Antibody replacements against Anti-CBASS protein 2

The starting design is an antibody Fv that sits against a mostly helical face of Anti-CBASS protein 2, chiefly through its heavy chain. Every structure and outcome here is a computed prediction, and nothing has been measured.

Target sequence: MIEDIKGYKPHTEEKIGKVNAIKDAEVRLGLIFDALYDEFWEALDNCEDCEFAKNYAESLDQLTIAKTKLKEASMWACRAVFQPEEKY

Starting design: VH: EVQLVQSGAEVKKPGSSVKVSCKASGGSFSYSQISWVRQAPGQGLEWMGVIDLYYDTINYAQKFQGRVTITADESTSTAYMELSSLRSEDTAVYYCARGRTSFGGYSALLYWGQGTLVTVSS VL: NFMLTQPHSVSESPGKTVTISCTRSSGSIGIYPVQWYQQRPGSAPTTVIYDDSKRPSGVPDRFSGSIDSSSNSASLTISGLKTEDEADYYCQSTDSSGKTIVFGGGTKLTVL

A model of the two together, with the target as the first chain:
């Protein structure tokens, strides 16, 4: 079994655990962004003659950027943990 | 709540044009996206195009490029769809719908008008 | 340009569960949000699922949506089937540019 190779098992399991923690945090924050996105769409759809309509639209843009940046941050953090080119 | 009310049914001759209106209420028109979707008798839904009033952009389905014109009048909160060079296969119910966006583009068409029957006959 | 393929018709008895599939011909279904619309005869469409699995207010929880990346398909599942669920159902997604909306061909659900 790969996990029985001396020095391989604890190091590999630790890296997988760190990547899973990063991905779990990404999912949790992404769900918050999705809920806010829906909230701002709801606000925009209920803003009949509303001076705040521009602000709601800008918030939707800002959350779109936030989701893109969250995915990029997760990708780079996971790369930092695994170091894709092996030292051997 | 967003409501969309469309103009009444029309009977047109081949070769003419039709202009269908869609009056919006209950939400911000100036920051909305209005799509047009048609449905021929016994057929499925067919997207024609969208006007995005926030970004001031218009995107047409390739099939209708050159025949469809989508416009809006913000002072009356009304969107319009004009289809030219009408043929018998353009007989359909035409819907306007207000959508939302999601990551990756236009997503849900959550608010629909009642539909406008356009009949093209000789 | 891509297609969303649905079965032409499905039927099932009241109280049972039906699943309507929607297969995307190109591009990953998991990247582009899928919507589902219900259209009863003589009526405008209404949204029953958006963003793959979300229900608009007023849509019963017996309507659910899911994605299967391995078959590149989305599914609408209606449990506890009622006679008023008899309608045409359309899936919808966007092209890779995000600026073009595409509908599936529609599925006629008959409740027998």
């Amino acid at each position: 079994m790969i996990e029985d190779i001396k020095g391989y098992k604890p190091h590999t399991e630790e890296k997988i655990g760190k990547v899973n923690a990063i991905k779990d945090a990404e999912v949790r924050l992404g769900l918050i962004f999705d809920a806010l996105y829906d909230e701002f769409w709801e606000a925009l759809d209920n803003c009949e003659d509303c001076e705040f309509a521009k602000n709601y639209a800008e918030s939707l843009d800002q959350l779109t950027i936030a989701k893109t940046k969250l995915k990029e941050a997760s990708m780079w953090a996971c790369r930092a943990v695994f170091q894709p080119e092996e030292k051997y | 709540e967003v409501q969309l009310v469309q103009s009444g049914a029309e009977v047109k001759k081949p070769g003419s044009s039709v202009k269908v209106s869609c009056k919006a209420s209950g939400g911000s028109f100036s920051y909305s996206q209005i799509s047009w979707v048609r449905q021929a008798p016994g057929q499925g839904l067919e997207w024609m195009g969208v006007i995005d009033l926030y970004y001031d952009t218009i995107n047409y389905a390739q099939k209708f490029q050159g025949r469809v014109t989508i416009t809006a009048d913000e002072s009356t909160s009304t969107a319009y769809m004009e289809l030219s060079s009408l043929r018998s296969e353009d007989t359909a119910v035409y819907y306007c719908a207000r959508g939302r966006t999601s990551f990756g583009g236009y997503s849900a068409l959550l608010y629909w008008g009642q539909g406008t029957l356009v009949t093209v006959s000789s | 340009n891509f297609m969303l393929t649905q079965p032409h018709s499905v039927s099932e008895s009241p109280g049972k569960t039906v699943t309507i599939s929607c297969t995307r011909s190109s591009g990953s279904i998991g990247i582009y949000p899928v919507q589902w619309y219900q259209q009863r005869p003589g009526s405008a469409p209404t949204t029953v699922i958006y963003d793959d699995s979300k229900r608009p207010s007023g849509v019963p929880d017996r309507f659910s949506g899911s994605i299967d990346s391995s078959s590149n398909s989305a599914s609408l599942t209606i449990s506890g089937l009622k006679t008023e669920d008899e309608a045409d159902y359309y899936c919808q997604s966007t092209d890779s540019s995000g600026k073009t909306i595409v509908f599936g061909g529609g599925t006629k659900l008959t409740v027998l």

Numbering runs sequentially along each chain, not by an antibody scheme. Binder residues are marked heavy or light, and unmarked residues belong to the target.

Heavy R98, heavy R100 and heavy Y111 gather around the acidic D45. Heavy T101 meets the aromatic Y37 and W41, and heavy F103 lies against T64 and K67. The first heavy loop reaches L44 and the helix around A57, the second reaches D61, and light K54 pairs with D38.

The first variant combines heavy S28->W and heavy Q33->Y. The serine shares a backbone hydrogen bond with L44, and the glutamine rests on W41. The modelled interaction gets stronger, making this the current lead. The tryptophan lies against L44, the tyrosine has no consistent partner, and heavy G27 gains a backbone bond with C47. Neither replacement can be credited alone.

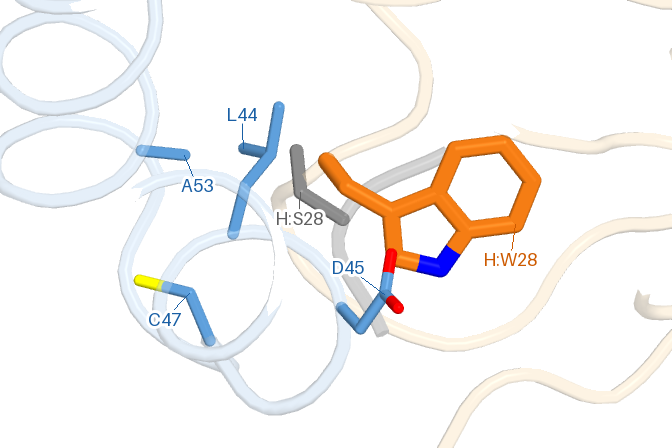
Heavy S28->W is shown with the old side chain in gray, the new one in orange, and target L44, D45, C47 and A53 in blue. Each close-up shows one of several predicted models, with close polar atoms joined by dashes; the text goes by what most predictions agree on, which may be fewer bonds.

Heavy G99->L adds a side chain where glycine only grazes W41. Predicted affinity increases, and the leucine is carried forward. It too only grazes W41, but the backbone of heavy F103 gains a hydrogen bond to Y37. Since leucine is less flexible than glycine, it may help by steadying the third heavy loop.

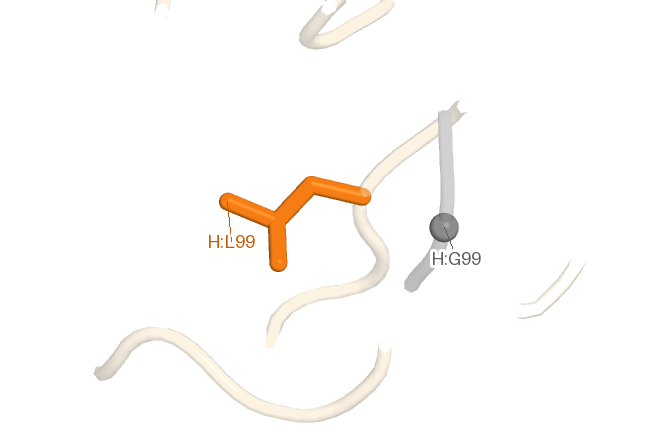
Heavy G99->L is shown, with no target residue near enough to draw.

Heavy G27->R and heavy Y31->D replace a glycine bonded to the backbone of C47 and a tyrosine lying across A53, K54 and A57. By the model, this variant is far less likely to bind. It cannot be placed reliably on the target, so there are no new contacts to interpret. Lost loop flexibility or lost aromatic packing could be responsible.

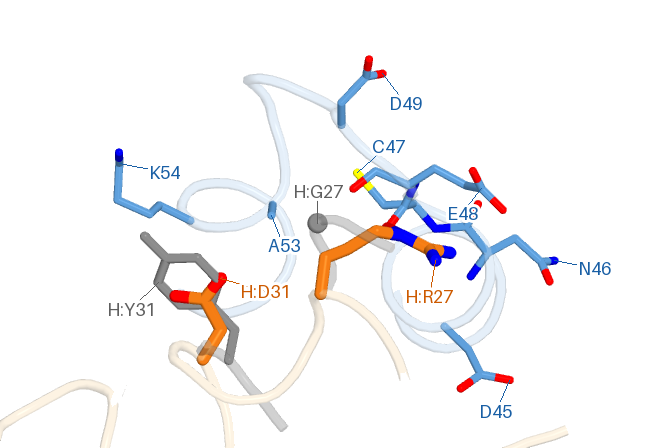
Heavy Y31->D and heavy G27->R are shown with target D45, N46, C47, E48, D49, A53 and K54.

Heavy T101->W changes a residue that rests on W41 and hydrogen bonds to Y37 and W41. Predicted affinity decreases sharply. Its backbone bonds survive, but the side-chain bond and packing go, and heavy F103 loses F33, L63 and its bond to Y37. The indole is probably too bulky for the loop to seat as before.

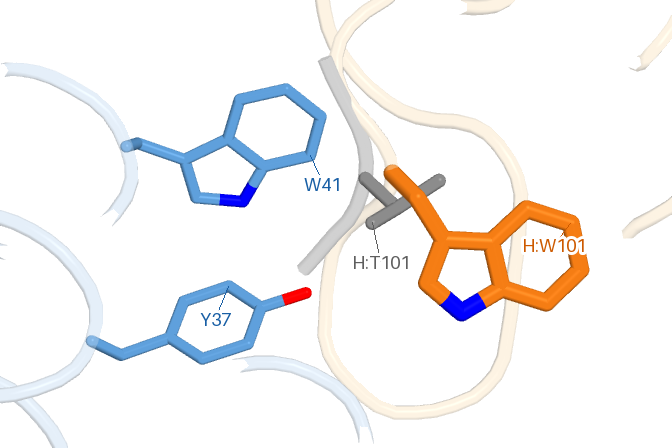
Heavy T101->W is shown with target Y37 and W41.

Heavy W28->S and heavy Y54->N remove rings that touch L44 and A57, respectively. The modelled interaction gets stronger, and both replacements enter the current lead. The serine recovers its backbone bond with L44, while the asparagine hardly reaches A57. Heavy G26 now bonds through its backbone to E48, and heavy R98 bonds to the backbone of L44. The first heavy loop may fit better, though the two effects cannot be separated.

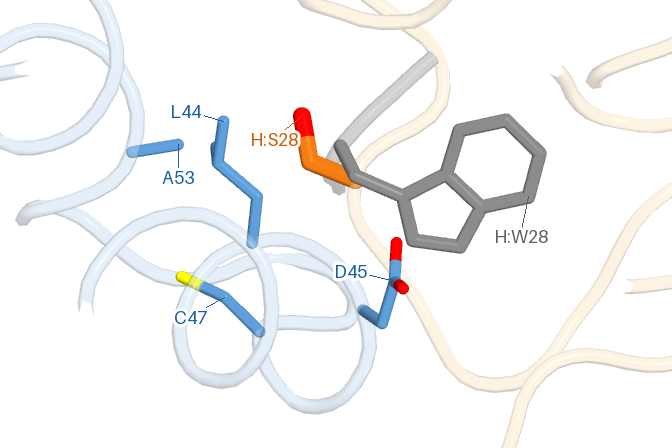
Heavy W28->S is shown with target L44, D45, C47 and A53.

Heavy T101->I replaces a side chain that now hydrogen bonds to both Y37 and W41. The model rates binding as much less likely. Isoleucine packs against W41 and makes backbone bonds, but it has no hydroxyl, and heavy F103 again loses its bond to Y37. Because isoleucine branches like threonine, this suggests that the hydroxyl matters as well as size.

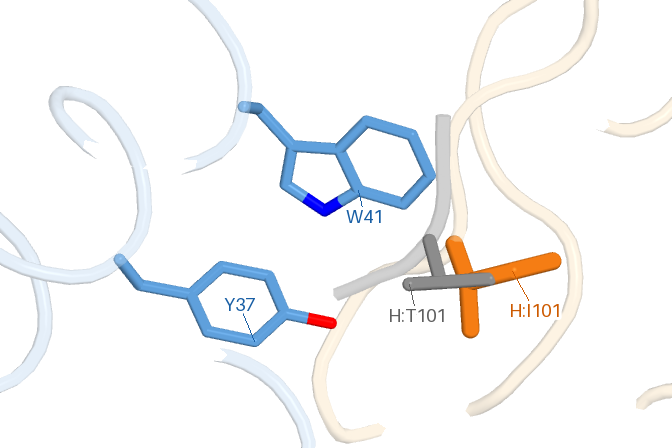
Heavy T101->I is shown with target Y37 and W41.

With heavy G26->W, the residue changed is the glycine whose backbone bonds to E48. Predicted affinity decreases. Tryptophan finds no lasting contact, heavy V2 leaves D45, and heavy S28 trades its backbone bond with L44 for other contacts there. Heavy Y33, which rests on W41 in the current lead, loses that contact. Glycine may allow a loop shape that larger residues disfavor.

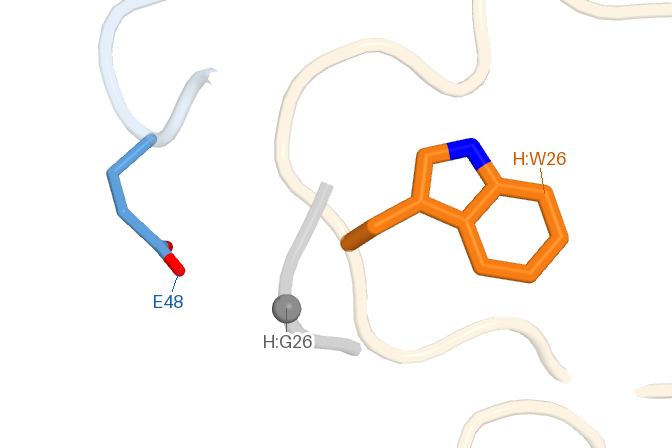
Heavy G26->W is shown with target E48.

Heavy R98->I comes with heavy G104->V. The arginine forms a salt bridge with D45 and bonds to the backbone of L44, while the glycine skims Y37 and T64. The modelled interaction gets much weaker. Neither new residue holds a contact with the target. Losing the charge pair is a plausible cause, although valine may also strain the loop.

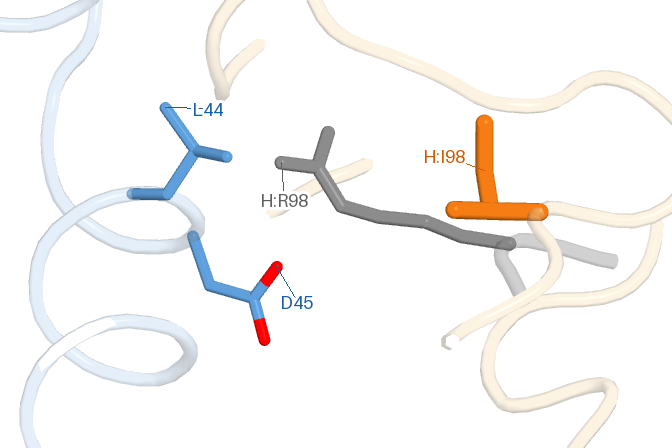
Heavy R98->I is shown with target L44 and D45.

Heavy Y31->I and light Y50->K exchange two tyrosines, the first lying on A53, K54 and A57 and the second just brushing D38. Predicted affinity is essentially unchanged, and the current lead stays. Isoleucine covers the same patch plus L44. The lysine forms a salt bridge with D38, while light K54 loses its packing there. An added salt bridge need not bring a net gain, though the two replacements could also offset each other.

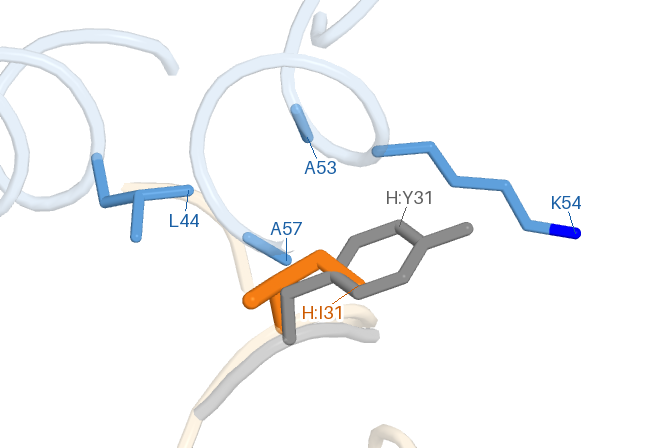
Heavy Y31->I is shown with target L44, A53, K54 and A57.

Heavy F103->A is paired with light G98->F. The heavy-chain phenylalanine nestles among F33, D34, Y37, L63 and K67, whereas the glycine has no regular target contact. This variant is far less likely to bind, by the model. Alanine retains only Y37 and K67, and the new light-chain ring finds no partner. Emptying that largely hydrophobic site is the likelier cause.

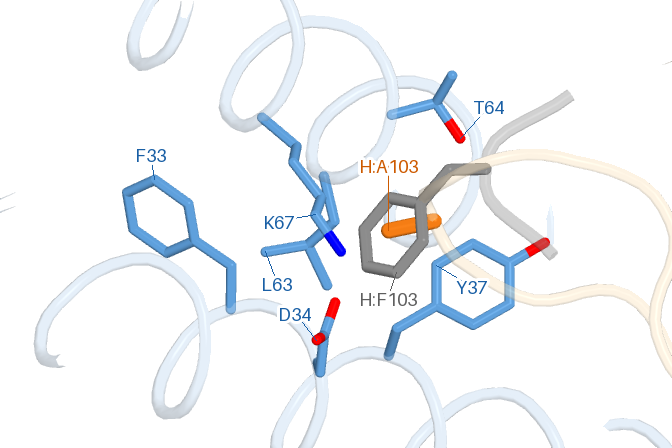
Heavy F103->A is shown with target F33, D34, Y37, L63, T64 and K67.

Heavy G26->N and heavy R100->L alter the glycine bonded to E48 and an arginine that lies on W41 while pairing with E42 and D45. Predicted affinity falls steeply, and no dependable bound arrangement emerges. Leucine cannot form salt bridges, which may explain the result, but the glycine replacement could contribute too.

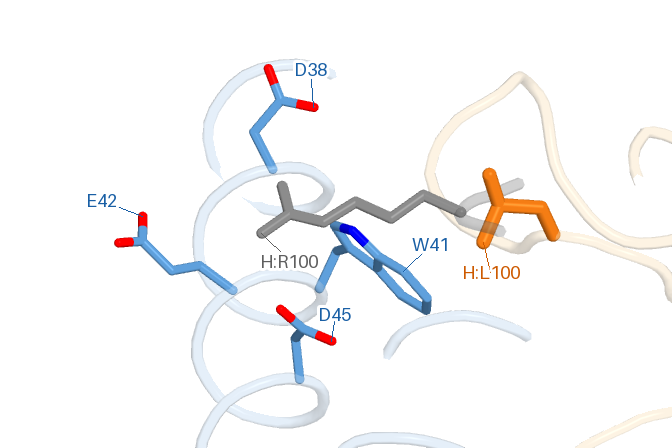
Heavy R100->L is shown with target D38, W41, E42 and D45.

Heavy Y111->R replaces a tyrosine that both touches and hydrogen bonds to D45. The modelled interaction gets weaker. Arginine does form a salt bridge with D45, but heavy S28 and heavy R98 lose their bonds to the L44 backbone. With two arginines already at D45, a third may crowd or repel its neighbors.

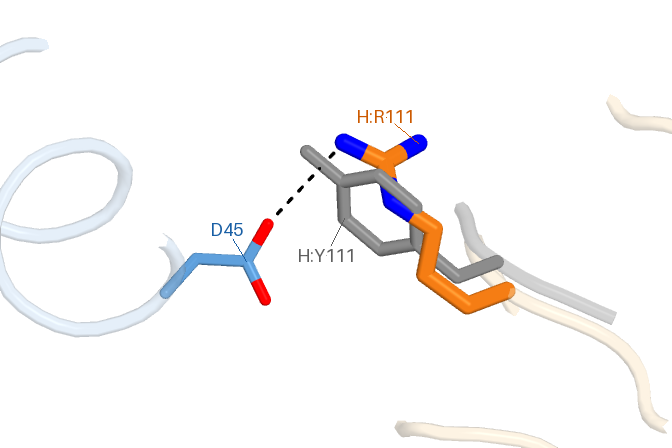
Heavy Y111->R is shown with target D45.

Heavy S28->P and heavy Y31->R change the serine bonded to L44 and the tyrosine over A53, K54 and A57. A large decrease in predicted affinity follows. Proline touches L44, C47 and A53, and arginine touches L44, A53 and K54, but the backbone bond is gone, and heavy R98 and heavy Y111 lose hydrogen bonds as well. Proline's lack of an amide hydrogen may matter, as may a positive charge beside K54.

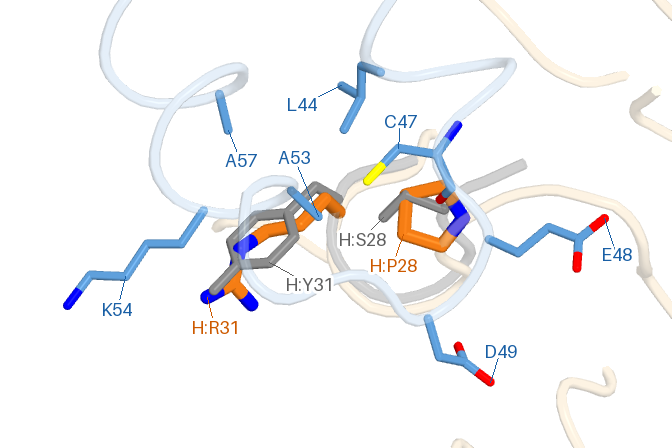
Heavy Y31->R and heavy S28->P are shown with target L44, C47, E48, D49, A53, K54 and A57.

Heavy S28->T with heavy F103->A alters that same serine at L44 and the ring seated among F33, Y37 and L63. Binding becomes much less likely in the model. Threonine bonds to the backbone of C47 instead, and alanine touches only Y37. Both variants carrying this alanine fare badly, which points to the missing ring, although neither isolates it.

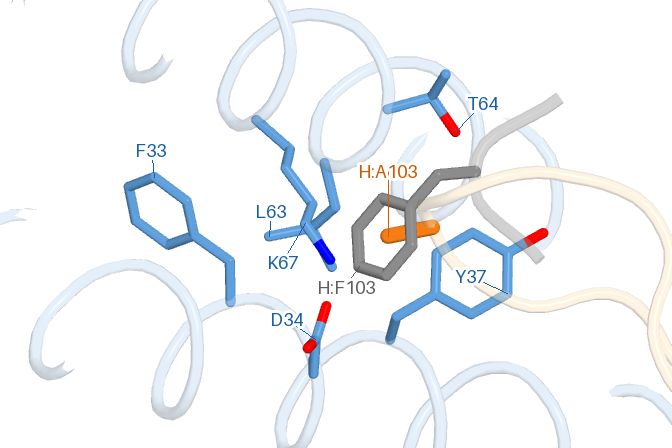
Heavy F103->A is shown with target F33, D34, Y37, L63, T64 and K67.

Heavy N54->D and heavy R98->Y replace an asparagine at the edge of A57 and the arginine that holds L44 and D45. The modelled interaction weakens greatly. Aspartate sits close to the like-charged D61, and tyrosine only skims W41 and D45. Repulsion and the lost salt bridge could each contribute.

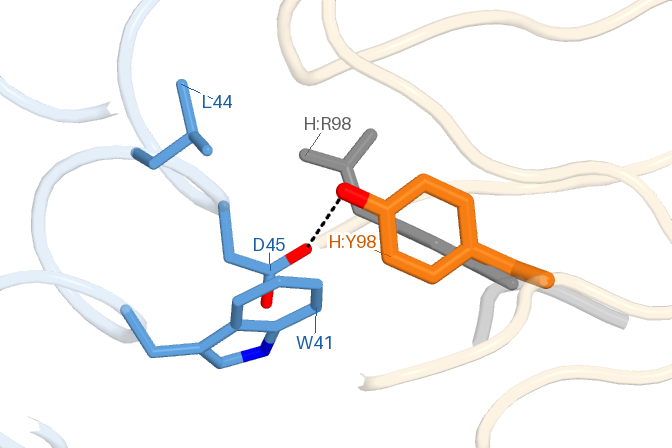
Heavy R98->Y is shown with target W41, L44 and D45.

Heavy Y31->R and heavy T101->D put charges in place of the tyrosine on A53, K54 and A57 and the threonine at Y37 and W41. By the model, the variant is far less likely to bind, and its position on the target is uncertain. Burying a carboxylate against aromatic rings is probably costly, but the arginine may share the blame.

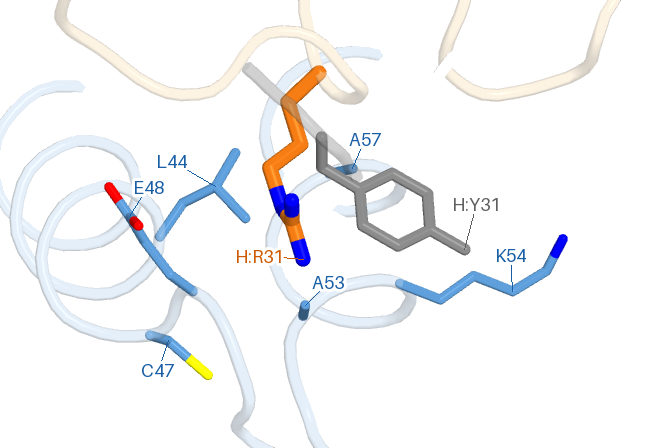
Heavy Y31->R is shown with target L44, C47, E48, A53, K54 and A57.

Heavy G26->A and heavy G27->D change adjacent glycines, one bonded to E48 and the other loosely following the stretch from L44 to E48. Predicted affinity decreases greatly. Alanine holds no contact, aspartate lies against E48, and heavy S28 loses its backbone bond with L44. A reshaped loop and two neighboring acids are both plausible reasons.

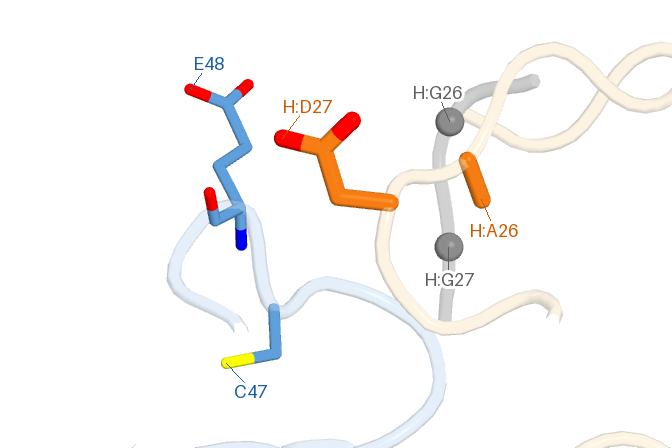
Heavy G27->D and heavy G26->A are shown with target C47 and E48, with the old binder laid onto the new pose.

The best design overall is the current lead, which differs from the start by heavy Q33->Y, heavy Y54->N and heavy G99->L, with heavy position 28 back at serine. Its predicted affinity is far higher than that of the start, and its interface is modelled with confidence.

Final design: VH: EVQLVQSGAEVKKPGSSVKVSCKASGGSFSYSYISWVRQAPGQGLEWMGVIDLNYDTINYAQKFQGRVTITADESTSTAYMELSSLRSEDTAVYYCARLRTSFGGYSALLYWGQGTLVTVSS VL: NFMLTQPHSVSESPGKTVTISCTRSSGSIGIYPVQWYQQRPGSAPTTVIYDDSKRPSGVPDRFSGSIDSSSNSASLTISGLKTEDEADYYCQSTDSSGKTIVFGGGTKLTVL

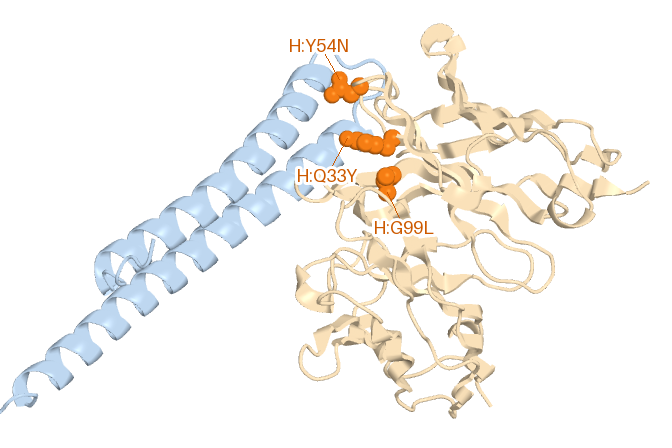
The whole final complex is shown with the target in pale blue, the binder in pale orange, and side chains that differ from the start as orange spheres.

The predictions favor a binder anchored by its third heavy loop. Arginines at heavy 98 and 100 serve the acidic patch of E42 and D45, supported by tyrosine at heavy 111. Heavy 101 wants a small hydroxyl-bearing side chain for Y37 and W41, and heavy 103 appears to need an aromatic ring near F33 and L63. Leucine is preferred to glycine at heavy 99, despite making little contact itself.

Around this core, the predictions favor glycines at heavy 26 and 27, a serine at heavy 28 whose backbone can bond with L44, and an uncharged packing residue at heavy 31. Heavy Y33 rests on W41, heavy Y55 bonds to D61, and light K54 pairs with D38. The model disfavors a bulky or nonpolar residue at heavy 101 and a third arginine at D45. On the less certain evidence of paired replacements, it also disfavors proline at heavy 28, charge at heavy 31, and acidic side chains beside E48 or D61.